# Reading a Nanobody Interface on Mycothiol Acetyltransferase, One Mutation at a Time

The target is mycothiol acetyltransferase.

Target sequence: MASLPLRPARVTDPAEVECLYDICLRTGADGGDATARYRDPRLLGEVYLGAYLALEPDLAFVVDDGTGAVGYVIGTADTREFEARSEREWWPALRERYPLDSFPEGSEDHGLVAQIHSRGPAEQAVVDLYPAHLHVDLLPQAQGGGNGRRLLETLFDALRERGVPGVHLGVSETNASAIGFYEHLGFERLAVPQGYVLGLKL

Starting nanobody, the first working design: QVQLVESGGGLVQAGGSLRLSCAASGSIRGIFLMGWYRQAPGKERELVAAIGTKSSKTYYADSVKGRFTISRDNAKNTVYLQMNSLKPEDTAVYYCAAYRLLSGKLYWGQGTQVTVSS

Structures and binding outcomes here are all computed, not measured, so experiments might show something different. Residues are numbered sequentially along each chain.

## Across the three loops

Q: F32W + K54N changes one residue in CDR1 and one in CDR2. Where does this variant land relative to the working design?

A: Far below it, by prediction, so the working design stays. F32 packs against the target's A54 and W90, and K54 against its L55 and E89. With both mutations, the model finds no reliable placement for either new side chain. The contacts therefore can't explain the drop, and the trial can't say which mutation is responsible.

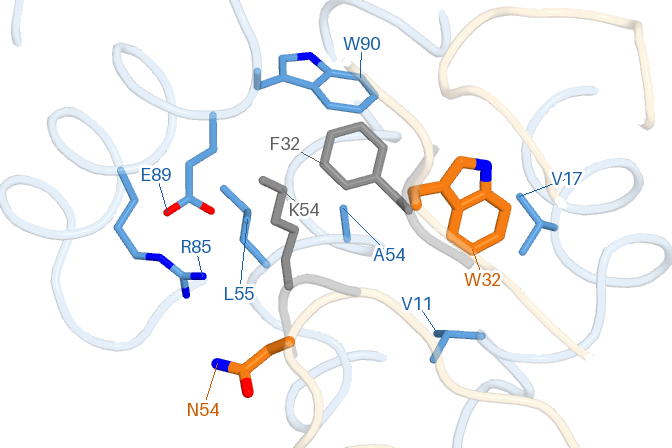
F32W + K54N laid onto the earlier design's pose, with old side chains gray, new ones orange and target residues including A54, L55, E89 and W90 blue. These views use one predicted model apiece and draw its polar contacts as dashes; the text goes by what most predictions agree on, which may be fewer bonds.

Q: G104 sits in CDR3. Is the G104R variant predicted to bind the target more strongly?

A: No, it appears to bind far more weakly, and the mutation is dropped. Glycine only grazes the target's E18 and R42. The arginine has no dependable modelled position, so the reason stays open, though a long, charged side chain is a drastic replacement for none at all.

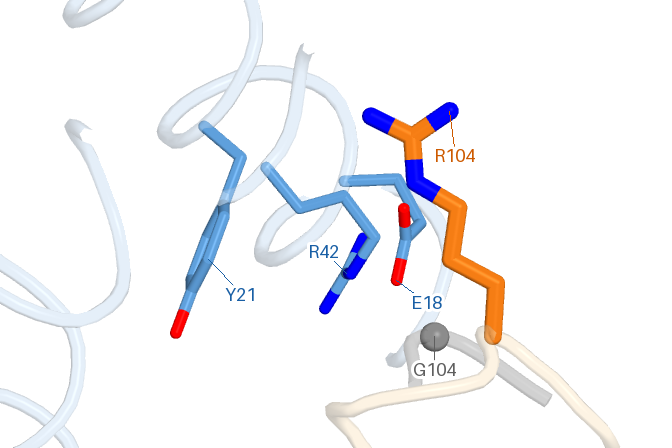
G104R beside the target's E18, Y21 and R42.

Q: S103 is the CDR3 neighbor of G104. Does S103A leave the predicted affinity intact?

A: No, predicted affinity drops sharply, and serine stays. S103 lightly touches the target's R42, E46 and R97; alanine keeps only the R42 and R97 touches. Elsewhere, the binder's F32 trades packing on W90 for packing on L53. Such small shifts don't account for so large a loss.

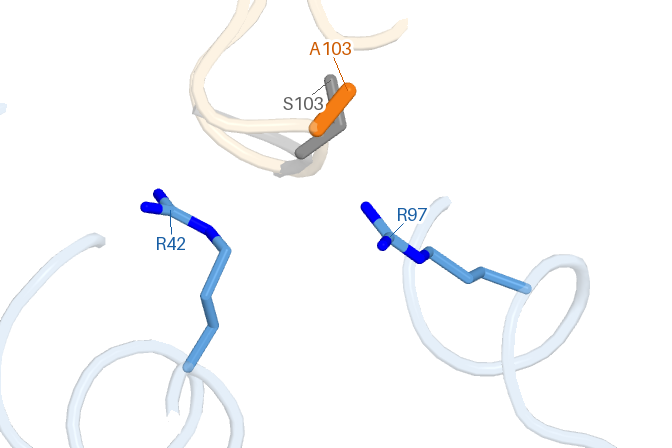
S103A beside the target's R42 and R97.

Q: R100 is also in CDR3. Characterise the effect of R100T on predicted binding.

A: Favourable: binding is predicted to improve, and R100T joins the working design. R100 sits close to the target's R97, which carries the same positive charge. T100 makes no steady contact, so the gain probably comes from removing repulsion. Around it, F32 now packs on V17 and L53 instead of W90, and K54 adds A54, while L101 loses G50 and L102 loses a backbone hydrogen bond to R97.

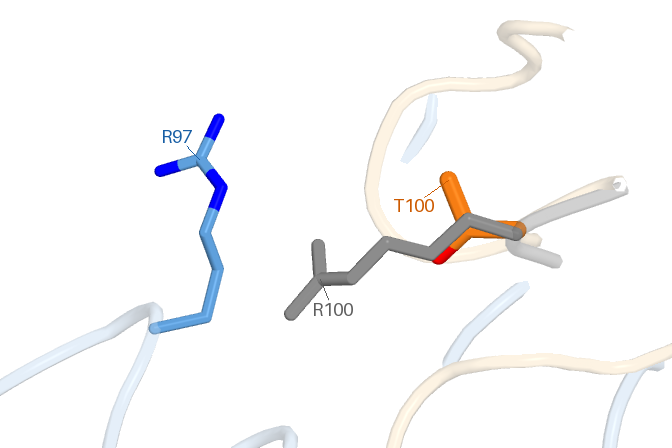
R100T beside the target's R97.

## CDR2 and the middle of CDR3

Q: K57G + L101T pairs a CDR2 mutation with one in CDR3. Is the variant predicted to strengthen or weaken binding?

A: Predicted to strengthen it, so both mutations are carried forward. K57 gives up a salt bridge with the target's D58 and its packing on T12 and P57; G57 just grazes T12. L101 packs on Y21 and W90, whereas T101 keeps Y21, loses W90 and gains hydrogen bonds to Y21 and E46. Its backbone hydrogen bond to R42 persists. Threonine's polarity may suit this spot, but the two mutations arrive together, so neither can claim the gain.

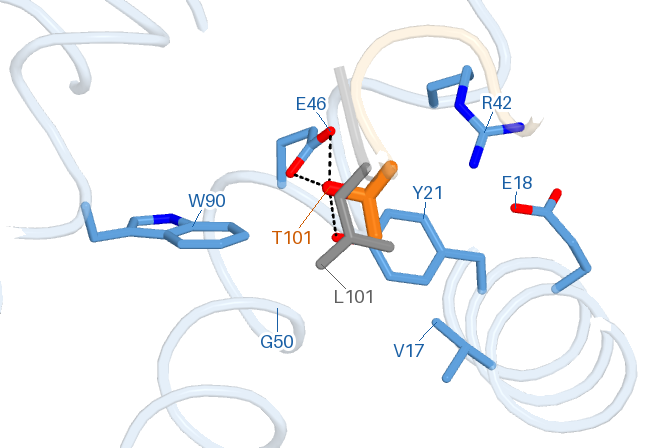
L101T among target residues including Y21, R42, E46 and W90.

Q: G52 lies in CDR2. Does the G52L variant weaken or strengthen the association with the target?

A: It strengthens it, according to the prediction, and L52 enters the working design. G52 has no steady contact, while L52 packs on the target's V11, T12 and P57. The likely reason is that a greasy side chain now covers a largely nonpolar patch. The binder's S55 also gains a hydrogen bond to the backbone of A54.

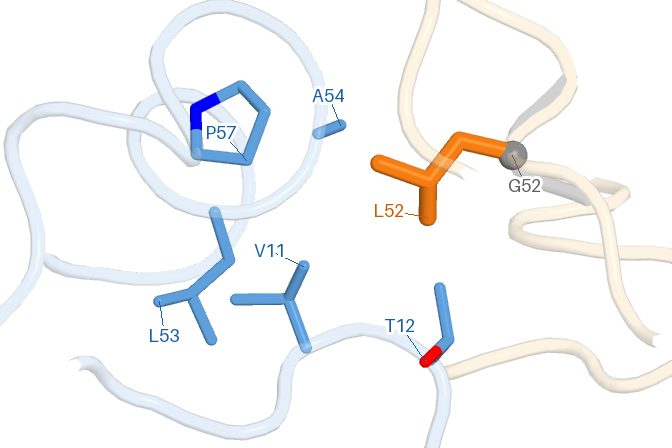
G52L near the target's V11, T12, L53, A54 and P57.

Q: Y99 is near the start of CDR3. Where does the Y99F variant land relative to the working design?

A: On par, by prediction, so tyrosine is kept. Y99 packs on the target's P14, V17 and E18 and hydrogen-bonds to E18. F99 keeps all the packing and loses only that bond. The aromatic ring seems to matter more here than the hydroxyl.

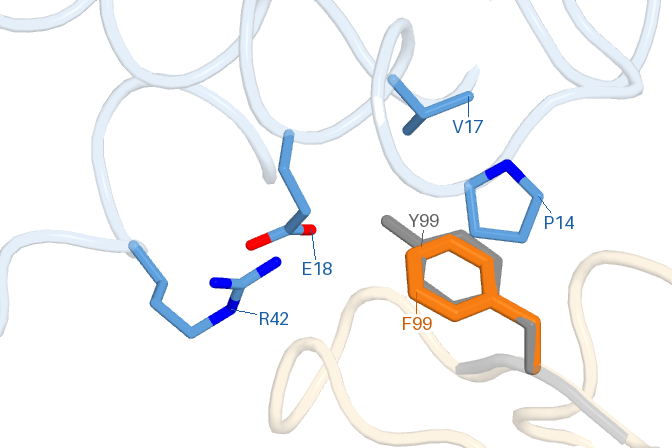
Y99F beside the target's P14, V17, E18 and R42.

Q: K54R + Y59D alters two CDR2 residues. Is this variant predicted to bind more strongly?

A: No, it appears comparable, and the working design is unchanged. K54 packs on the target's A54, L55, E89 and W90, with hydrogen bonds from its backbone to R85 and from its side chain to the backbone of E89. R54 reproduces all of this, plausibly because it is also long and positively charged. D59 still packs on T12, as Y59 does. The pairing could, however, hide small opposing effects.

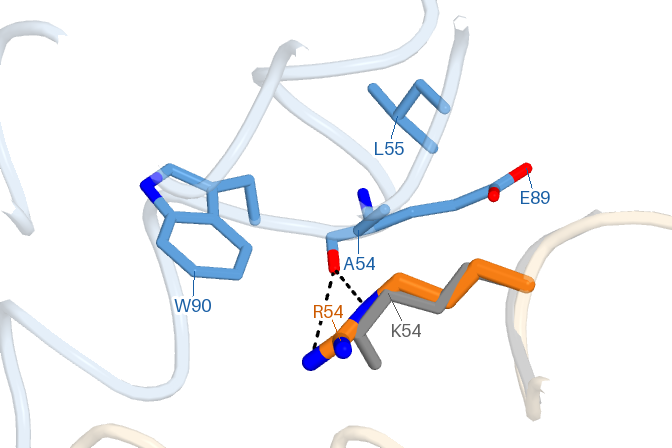
K54R beside the target's A54, L55, E89 and W90.

Q: K54L tests the same CDR2 position alone. Does it leave the predicted affinity intact?

A: Yes, predicted affinity is about the same, and lysine stays. L54 keeps its packing on the target's A54, L55 and E89, along with the backbone hydrogen bond to R85. It loses contact with W90 and the side chain's bond to the backbone of E89. A positive charge therefore seems unnecessary here, perhaps because leucine's bulk preserves most of the packing.

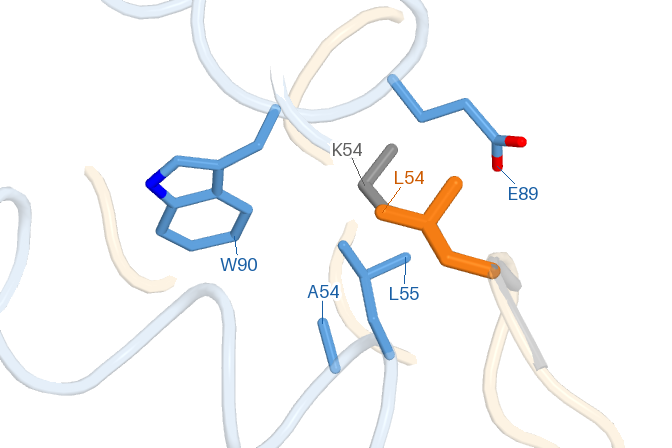
K54L beside the target's A54, L55, E89 and W90.

Q: T101 sits mid-CDR3. Characterise the effect of T101Y on predicted binding.

A: Unfavourable: binding is predicted to suffer badly, so threonine remains. T101's hydrogen bonds to the target's Y21 and E46 vanish, as does its packing on Y21. Y101 instead packs on V17, G50, L53, A54 and W90 and bonds to the backbone of V11. Meanwhile F32 loses V17 and L53, and L52 loses V11. The new side chain's size probably disrupts neighboring contacts, so more contacts at one residue need not mean better binding.

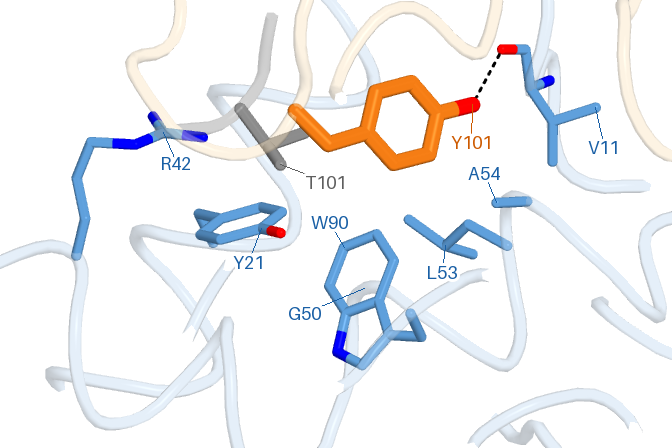
T101Y among target residues including V11, Y21, G50, A54 and W90.

## The edges of CDR2 and CDR3

Q: A50 is at the start of CDR2. Is A50F predicted to strengthen or weaken binding?

A: Neither; predicted binding stays about the same, and alanine is retained. A50 merely brushes the target's T12. F50 packs on P14, but the binder's L52 loses its packing on T12. The new contact may simply be offset by the lost one.

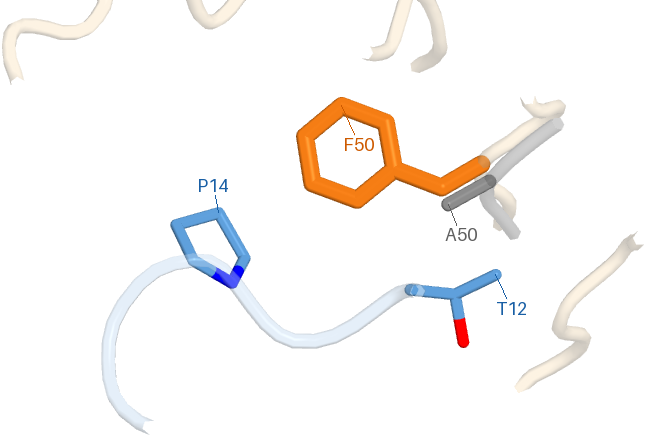
A50F beside the target's T12 and P14.

Q: S55A + S103L joins a CDR2 mutation to one in CDR3. Does the variant weaken or strengthen the association?

A: It does neither, by prediction, and is not adopted. S55 packs on the target's L55 and P57 and hydrogen-bonds to the backbone of A54; A55 keeps the packing without the bond. S103 grazes R42, and L103 grazes R42 and R97. K54 also loses its packing on W90. The lost bond may matter little, but the paired mutation leaves that uncertain.

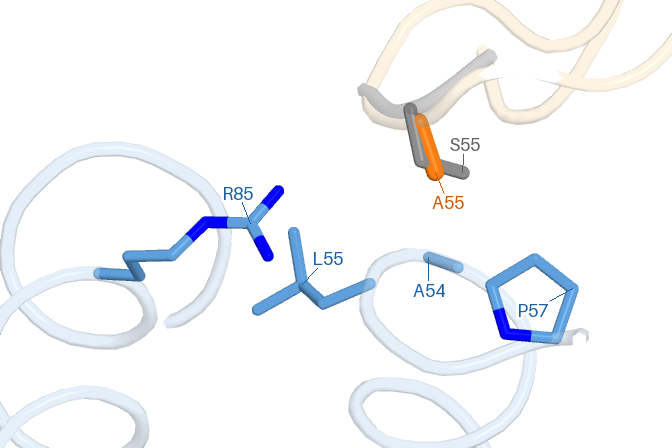
S55A beside the target's A54, L55, P57 and R85.

Q: G104R returns, now on the improved working design. Where does it land?

A: Below it, by prediction, and glycine stays. This time the arginine has a modelled position, packing on the target's E18 and R42 and forming a salt bridge with E18. It also brings its positive charge close to that of R42. That repulsion may help cancel the salt bridge's benefit.

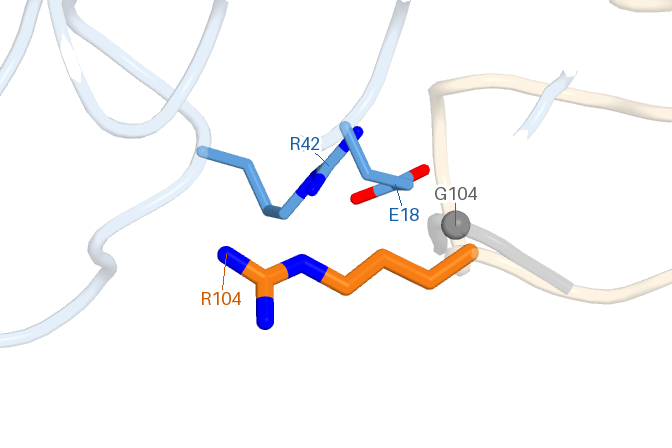
G104R beside the target's E18 and R42.

Q: S55L revisits CDR2 with a larger side chain. Is it predicted to bind more strongly?

A: No, it appears to bind more weakly, and serine is kept. L55 on the binder still packs on the target's L55 and P57 but loses the hydrogen bond to the backbone of A54. S55A loses that bond too without a predicted penalty, albeit alongside S103L, so leucine's extra bulk is a plausible culprit.

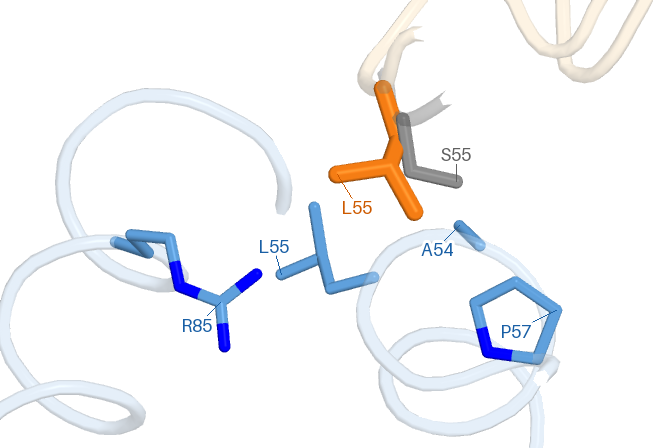
S55L beside the target's A54, L55, P57 and R85.

Q: G104N puts a smaller, uncharged side chain at this CDR3 position. Does it leave the predicted affinity intact?

A: No, predicted affinity drops, so glycine remains. G104 only grazes the target's E18 and R42, whereas N104 packs on E18. Since asparagine carries no charge, repulsion can't be the whole story at this position; any added side chain may be too large.

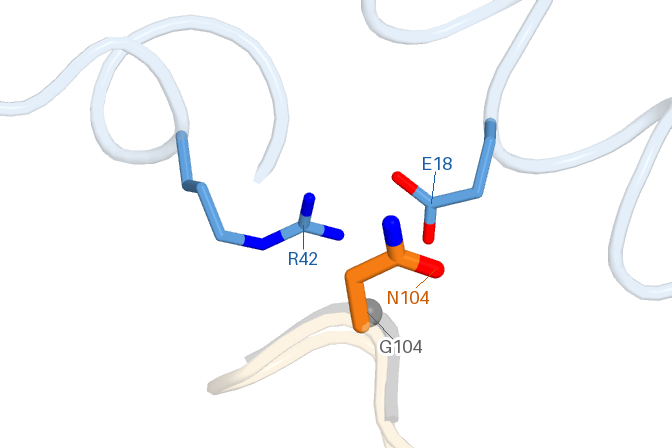
G104N beside the target's E18 and R42.

Q: L33 belongs to CDR1. Characterise the effect of L33F on predicted binding.

A: Neutral: predicted binding is essentially unaltered, and leucine stays. Both side chains pack on the target's T12 and P14, as suits two nonpolar residues. Nearby contacts reshuffle: F32 swaps V17 for V11, A50 gains T12 and L106 gains P14, while L52 loses T12 and Y99 loses its packing on E18.

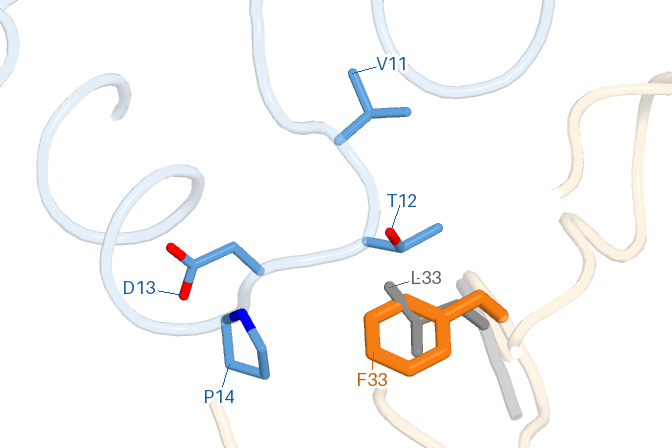
L33F beside the target's V11, T12, D13 and P14.

Q: Y99G removes the whole side chain from this CDR3 residue. Is it predicted to strengthen or weaken binding?

A: Predicted to weaken it greatly, so tyrosine stays. Y99's packing on the target's P14, V17 and E18 has no counterpart, because glycine has no ring. The model also gives G99 no trustworthy placement, so its remaining contacts are unknown.

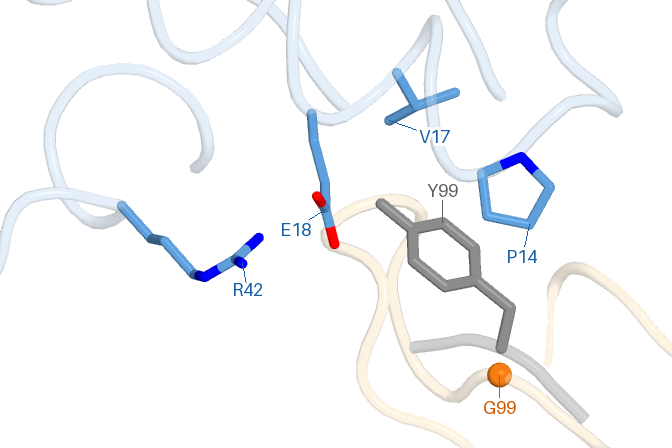
Y99G beside the target's P14, V17, E18 and R42.

Q: Y59F removes a hydroxyl in CDR2. Does it weaken or strengthen the association?

A: It does neither, by prediction, and the working design is unchanged. Y59 and F59 both pack on the target's T12. The hydroxyl makes no recorded contact with the target, which fits the neutral result.

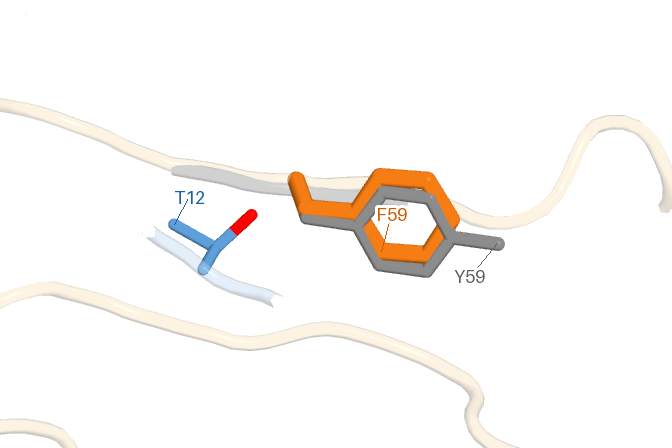
Y59F beside the target's T12.

## The whole interface

The best design overall carries G52L + K57G + R100T + L101T and is predicted to bind far more strongly than the start.

Final nanobody: QVQLVESGGGLVQAGGSLRLSCAASGSIRGIFLMGWYRQAPGKERELVAAILTKSSGTYYADSVKGRFTISRDNAKNTVYLQMNSLKPEDTAVYYCAAYTTLSGKLYWGQGTQVTVSS

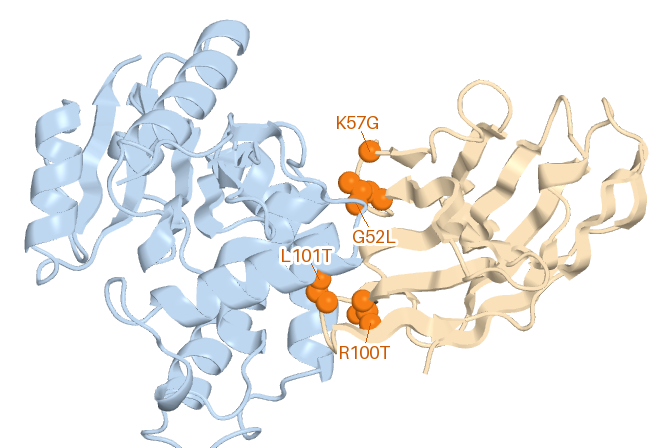
The final complex, with the target pale blue, the binder pale orange and side chains that differ from the start shown as orange spheres.

## What this target wants from a binder

The predictions favor a nonpolar footing on the target's V11, T12, P14 and P57. L52 supplies part of it, and position 33 accepts leucine or phenylalanine. Position 99 wants an aromatic ring against P14, V17 and E18: tyrosine and phenylalanine score alike, while glycine fares far worse.

Position 54 favors a long or bulky side chain over A54, L55 and E89. Leucine serves as well as lysine, and arginine also appears acceptable, though it is tested only with Y59D. Position 55 favors a small residue: serine is safe, alanine looks tolerable alongside S103L, and leucine is worse.

In CDR3, position 101 favors threonine, which can hydrogen-bond to Y21 and E46, over bulky tyrosine; its advantage over leucine is tangled with K57G. Position 100 does better without a positive charge facing R97. Position 104 should stay glycine, since both arginine and asparagine are predicted to hurt. Position 103 is less clear: alanine fares badly in the original design, yet leucine is tolerated later beside S55A.

Above all, the predictions advise against crowding the tight spots or placing positive charge beside the target's arginines, and against judging a mutation by its new contacts alone.